Client: The target is the dTTP/UTP pyrophosphatase of Paramagnetospirillum magneticum.

Target sequence: MAVLVLASASPRRLDLLRQIAIMPGLVDPAHVDETPLKGELPVPHARRLAEAKALAVAGRHPGAFVLAADTVVACGRRILPKAEDEATARQCLELLSGRRHRVVGGICLIAPDGRIGRRTVTTSVTFKRLSHAEMAAYAASGEWDGKAGGYAIQGLAARYVRDIQGSYSNIVGLSLFETAQLLDGFGFAP

Starting binder: NKEAERYRRYIRDGIKEFPEDLRELVEYMRKEGYSEENIEEYRELLREYHEEILRENREILRRLLQ

In silico complex, binder last:
Amino acid sequence: MAVLVLASASPRRLDLLRQIAIMPGLVDPAHVDETPLKGELPVPHARRLAEAKALAVAGRHPGAFVLAADTVVACGRRILPKAEDEATARQCLELLSGRRHRVVGGICLIAPDGRIGRRTVTTSVTFKRLSHAEMAAYAASGEWDGKAGGYAIQGLAARYVRDIQGSYSNIVGLSLFETAQLLDGFGFAP
Amino acid sequence: NKEAERYRRYIRDGIKEFPEDLRELVEYMRKEGYSEENIEEYRELLREYHEEILRENREILRRLLQ
């Protein structure tokens, strides 16, 4: 029975897989340069990073299934950063306030025999217009820390989400439908 | 209308920048040794996203001018 390696440090992705009774035998985060290429729009970016992460980790786990993902929050052509400080989180909220944005998930699965499965998942999310007080309160909460686009759907920001079109788990960090389809198609048995 | 002018700018800049963005991505991928089949997949992903955003911005602008 081949092991599943999760090539991500994200506790949310681990929790998501657990939700559907998939327990990776190993967590081995990828370390790749995540800088967008010049002119790289959000969908190609998420797909490229997911694949790069899977390939990097697969090289050190022969005979394993390797699952990698990447999550990008985008306003039109613009990729929003992972918030690393409160100022960045506030800038993200200002861009998202009162607007529809996209969460783009890249998923890559490499099977023990070298087959590669790739998926790109787009979910549309609409925020209400946020007041200055709401932005300040959310920034003070710290829930934005390390999150693409400066927010976490599982938490205080849920009250600002007016509408979701597509996969909720994709917003959290990993489309469970597409992930299950890939695992099933490649013959992974949990 | 300041919001309408913003979306006019997004549309104009997106159209102007897209051919250059596409060329630069393809050149990078060839330099890095991607297969031509893989490059074509990325070209399509880039084109599809560009067209989707362009359509969305035009729709938003239309609504703002009503």

Consultant: Every structure and binding effect discussed here is inferred by computation, and none is measured.

Client: What does Y42V do, in the binder's second helix?

Consultant: It gives a far poorer predicted binder, so the starting design remains the baseline. Binder Tyr42 lies against target Pro44, Arg47 and Arg48, whereas the valine variant cannot be placed reliably on the target. A short, branched side chain probably cannot cover the stretch of target helix that the ring spans.

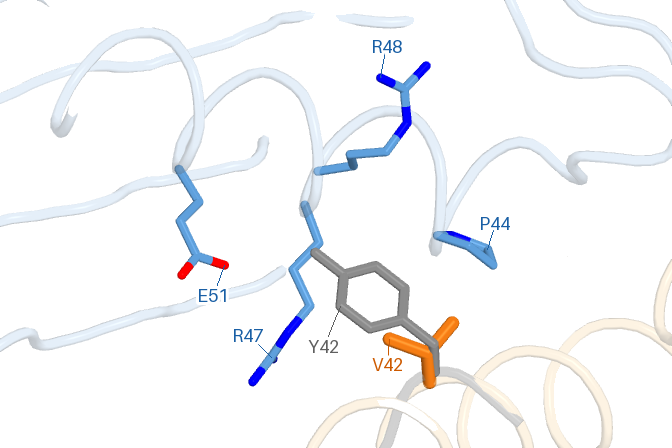
Y42V overlaid on the baseline pose, with the old side chain gray, the new one orange, and target Pro44, Arg47, Arg48 and Glu51 blue. These views use one predicted model apiece and draw its polar contacts as dashes; a bond that most other predictions lack is treated as absent in the text.

Client: And H50Q, further along that helix?

Consultant: The calculation strongly disfavors it. Binder His50 forms a hydrogen bond with target Arg77, and with glutamine no dependable complex emerges. Glutamine can form hydrogen bonds too, so the missing feature may be the flat ring.

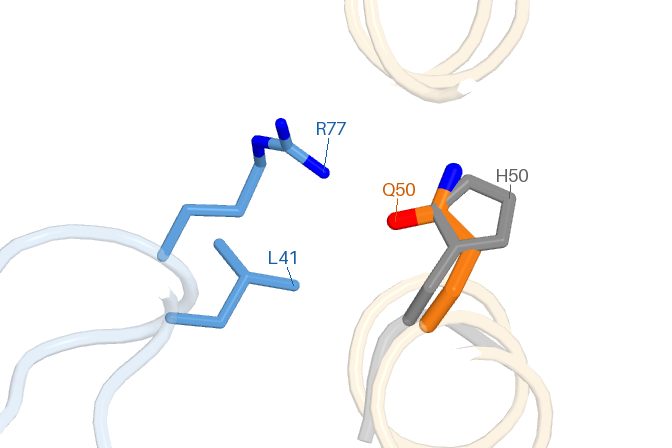
H50Q overlaid on the baseline pose, beside target Leu41 and Arg77.

Client: How does F18T fare, in the first helix?

Consultant: It is predicted to impair binding severely, leaving the binder's placement uncertain. Binder Phe18 only grazes target Arg77, so direct contacts don't explain the result. The ring may instead help hold the binder's helices together.

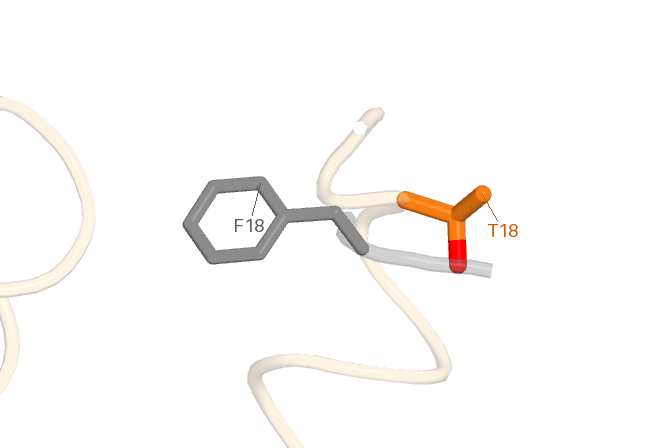
F18T overlaid on the baseline pose, with no target residue near enough to draw.

Client: What about E24I?

Consultant: That is a better predicted binder, and it becomes the baseline. Binder residue 24 rests against target Lys38 as either glutamate or isoleucine, while binder Leu45 loses its contact with target Pro44. The glutamate makes no salt bridge with the lysine, so a nonpolar side chain may be a better partner for the lysine's hydrocarbon stem.

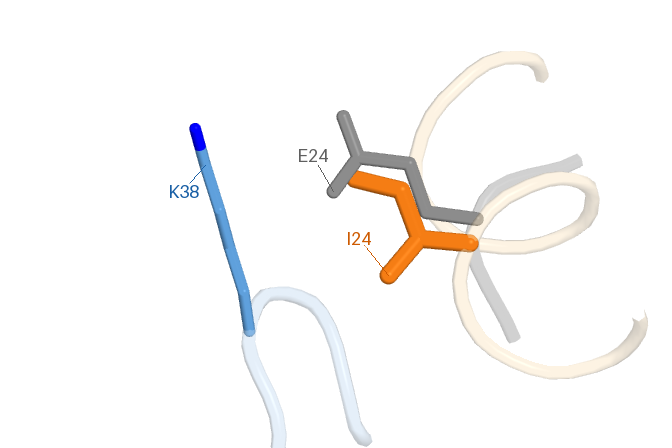
E24I beside target Lys38.

Client: With Ile24 in the binder, what does D21F do?

Consultant: The variant is far inferior by the score and is set aside. Binder Asp21 sits against target Gly39 and forms a salt bridge with target Arg77. With phenylalanine, the prediction settles on no convincing arrangement. A bulky, uncharged ring plausibly fits badly between that loop and the arginine.

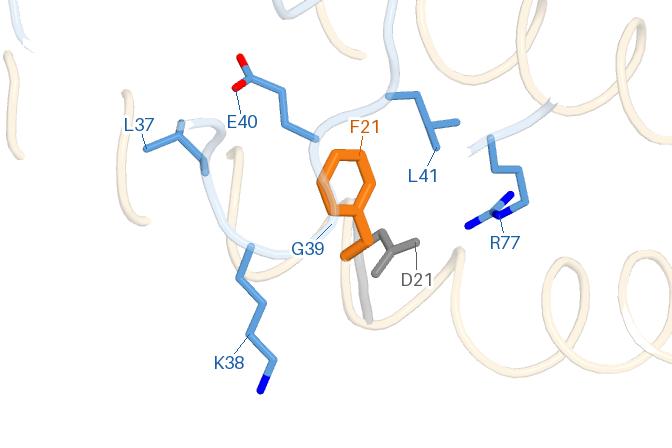
D21F overlaid on the baseline pose, with the target loop from Leu37 to Leu41 and target Arg77.

Client: How does the trial of G14A turn out?

Consultant: It is expected to be a much weaker binder, so glycine stays. Binder Gly14 hardly reaches target Arg77, while alanine presses against it. Binder Tyr10 also gains contact with that arginine and a hydrogen bond to its backbone. However, binder His50 loses its hydrogen bond to the arginine, and binder Glu3 loses a salt bridge with target Arg99. The added methyl may disturb the local fit, even as it creates contacts.

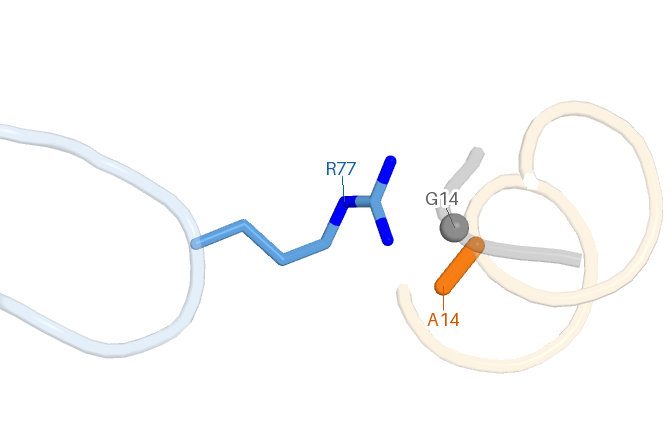
G14A next to target Arg77.

Client: What happens with L25K?

Consultant: It is heavily disfavored by the calculation, which finds no trustworthy binding mode. Binder Leu25 only brushes target Leu37 and Glu40, contacts too light to explain much. Lysine may put a charge where the binder needs nonpolar packing.

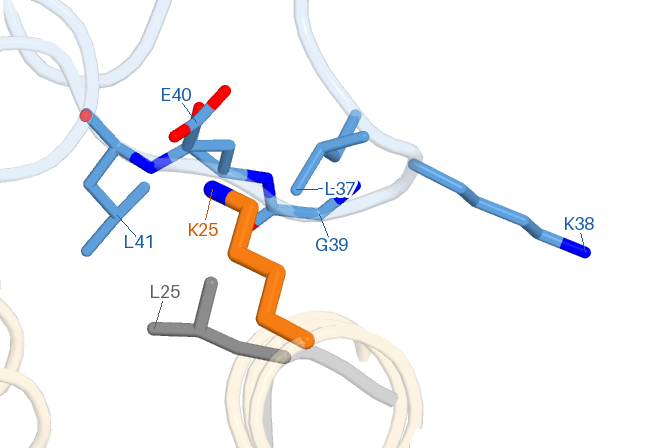
L25K overlaid on the baseline pose, near the target loop from Leu37 to Leu41.

Client: And L45M, in the second helix?

Consultant: This is a poorer predicted binder, and the baseline stands. Methionine meets target Val43 and Arg47 just as binder Leu45 does. Elsewhere, binder Ile53 gains contact with target Arg102, and binder Tyr42 loses a hydrogen bond to the backbone of target Arg48. Leucine's more compact shape may seat this helix better.

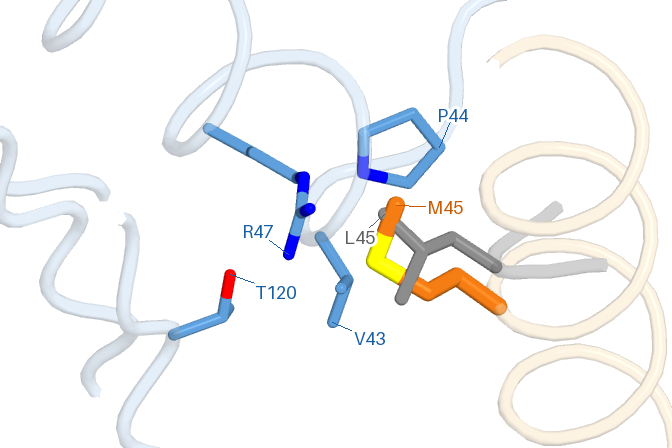
L45M among target Val43, Pro44, Arg47 and Thr120.

Client: What comes of I53L?

Consultant: The edit is predicted to impair binding greatly and is dropped. Both side chains touch target Gly76, but with leucine, binder Tyr49 loses its packing against that glycine and binder His50 its hydrogen bond to target Arg77. New contacts from binder Leu25 to target Pro44 and binder Glu56 to target Arg100 don't compensate. Moving the side chain's branch point may shift how the helix meets the loop.

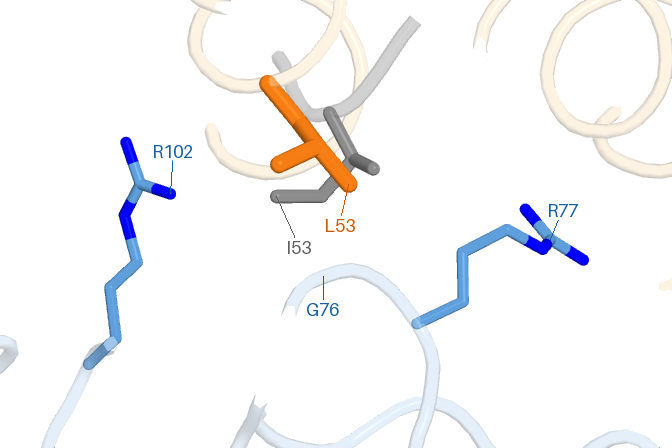
I53L with target Gly76, Arg77 and Arg102.

Client: How about M29L, in the first helix?

Consultant: It is expected to be a much stronger binder, and the baseline now carries E24I+M29L. Binder Met29 has no lasting contact with the target, and leucine only skims target Arg48. Its neighbors gain more: binder Leu25, Tyr28 and Tyr34 now meet target Pro44, Arg48 and Glu51, respectively. The benefit therefore looks indirect, with leucine perhaps letting this part of the binder settle against the target helix.

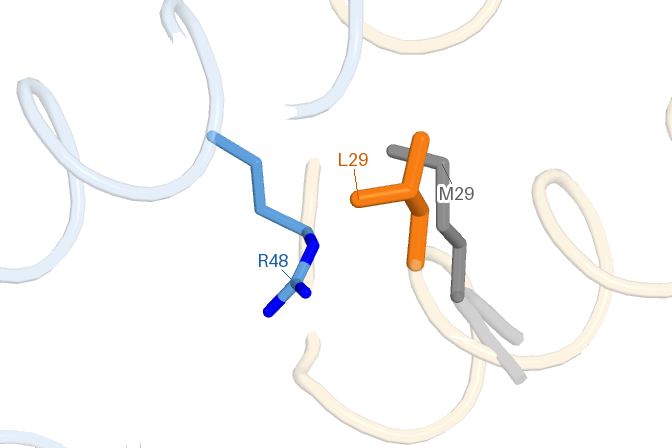
M29L near target Arg48.

Client: What does D21E do on that baseline?

Consultant: Predicted binding is essentially unchanged, so aspartate stays. Glutamate keeps the contact with target Gly39 and the salt bridge with target Arg77, and also reaches target Leu41. Binder Asn38 and Ile53 pick up target Arg118 and Arg102, respectively, to no net benefit. Set beside D21F, this suggests that an acidic side chain of either length suits the position.

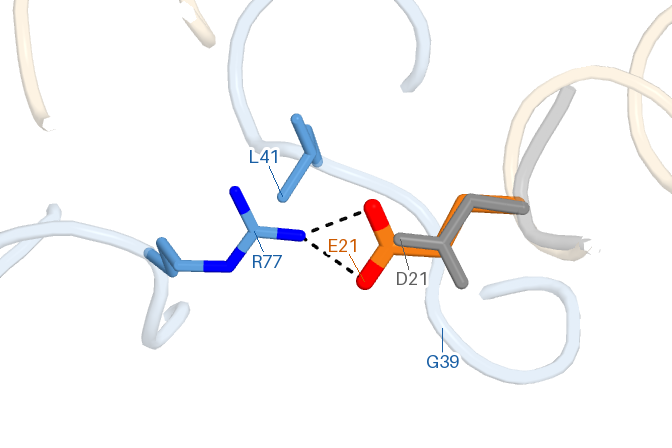
D21E with target Gly39, Leu41 and Arg77.

Client: And L46A, in the second helix?

Consultant: It is superior by the score and joins the baseline. Binder Leu46 bears on target Leu41 and Pro44, which alanine scarcely reaches, while binder Phe18 now lies against target Leu41. The smaller side chain may relieve crowding and let that target leucine nestle between the binder's helices.

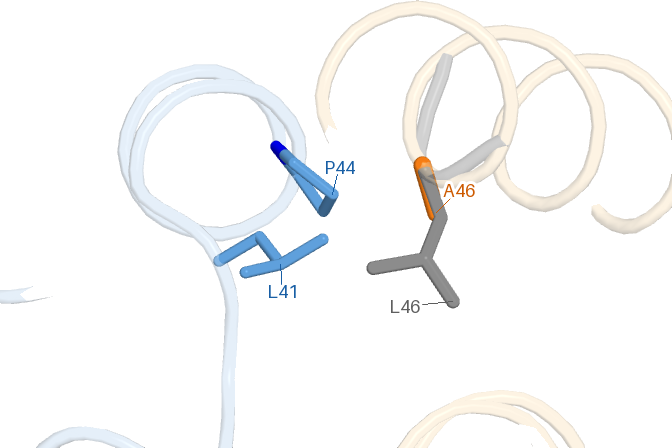
L46A facing target Leu41 and Pro44.

Client: What is the effect of H50F?

Consultant: It is about level with the baseline by the score and isn't carried forward. Phenylalanine replaces the hydrogen bond to target Arg77 with packing, and binder Tyr10 gains packing and hydrogen bonds with the same arginine. Binder Asp21 loses its salt bridge there, while binder Arg6 is no longer close to the like charge of target Arg99. Given H50Q, a ring may matter more here than the hydrogen bond, although the two trials have different baselines and these other changes may offset one another.

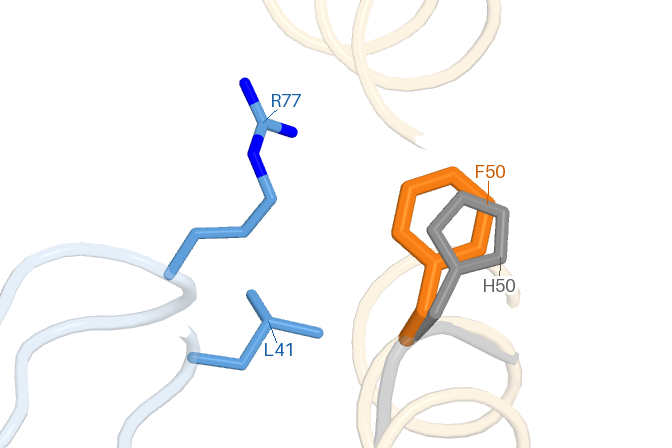
H50F beside target Leu41 and Arg77.

Client: How does E52D compare?

Consultant: The calculation has no real preference, so glutamate remains. Binder Glu52 forms a salt bridge with target Arg102, whereas the shorter aspartate holds no consistent contact. That bridge seems dispensable, perhaps because binder Glu56 also pairs with the same arginine.

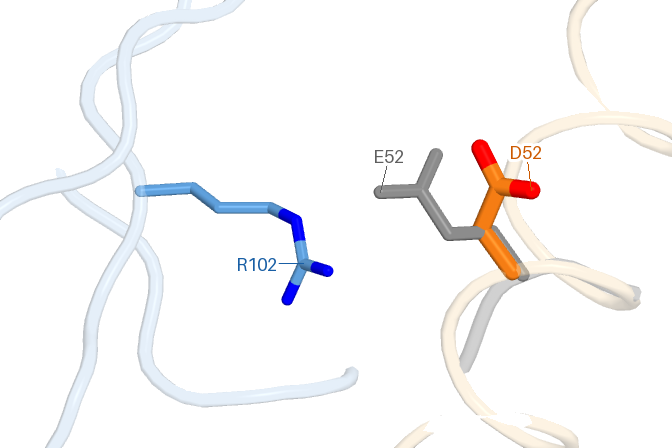
E52D near target Arg102.

Client: What about Y49F?

Consultant: It is a comparable predicted binder, and the baseline keeps tyrosine. Phenylalanine still lies against target Leu41, Pro42 and Val43, but gives up the contacts with target Gly76 and Arg102, including the hydrogen bond to the glycine's backbone. The ring's nonpolar packing thus appears to contribute more than the hydroxyl does.

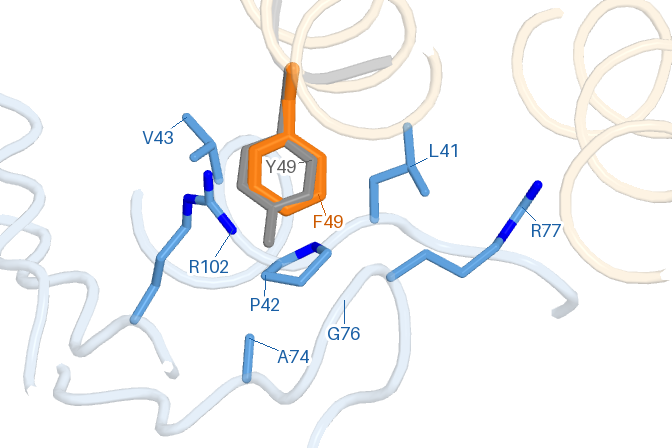
Y49F with target residues including Leu41, Pro42, Val43, Gly76 and Arg102.

Client: Which design ranks highest overall?

Consultant: The one carrying E24I+M29L+L46A, a far better predicted binder than the start.

Its sequence is: NKEAERYRRYIRDGIKEFPEDLRILVEYLRKEGYSEENIEEYRELAREYHEEILRENREILRRLLQ

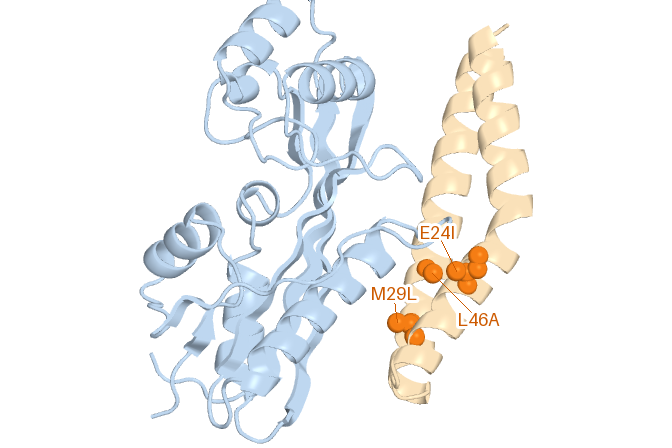
The whole final complex, with the target pale blue, the binder pale orange and the side chains changed by E24I+M29L+L46A as orange spheres.

Client: So what does this target want from a binder?

Consultant: The predictions favor two helices that fit nonpolar side chains closely against the target's stretch from Leu37 to Arg48 and its loop at Gly76 and Arg77. On the binder's second helix, that means a large side chain such as tyrosine at 42, leucine at 45, a small residue at 46, an aromatic ring at 49, histidine or phenylalanine at 50, and isoleucine at 53. On the first, they favor glycine at 14, phenylalanine at 18, isoleucine at 24, and leucine at 25 and 29. Several of these touch the target only lightly and may work by shaping the binder.

Around that core, binder Asp21, Glu41, Glu52 and Glu56 pair with target arginines in the model. Either acid serves at 21, the bridge from 52 appears optional, and 41 and 56 are untested.

The predictions argue against replacing the binder's rings at 18, 42 and 50 with threonine, valine and glutamine, respectively, and against added bulk at 14, phenylalanine at 21 or lysine at 25. Even chemically similar substitutes are disfavored at 45 and 53. Overall, they appear to reward side-chain shape and fit more than extra contacts.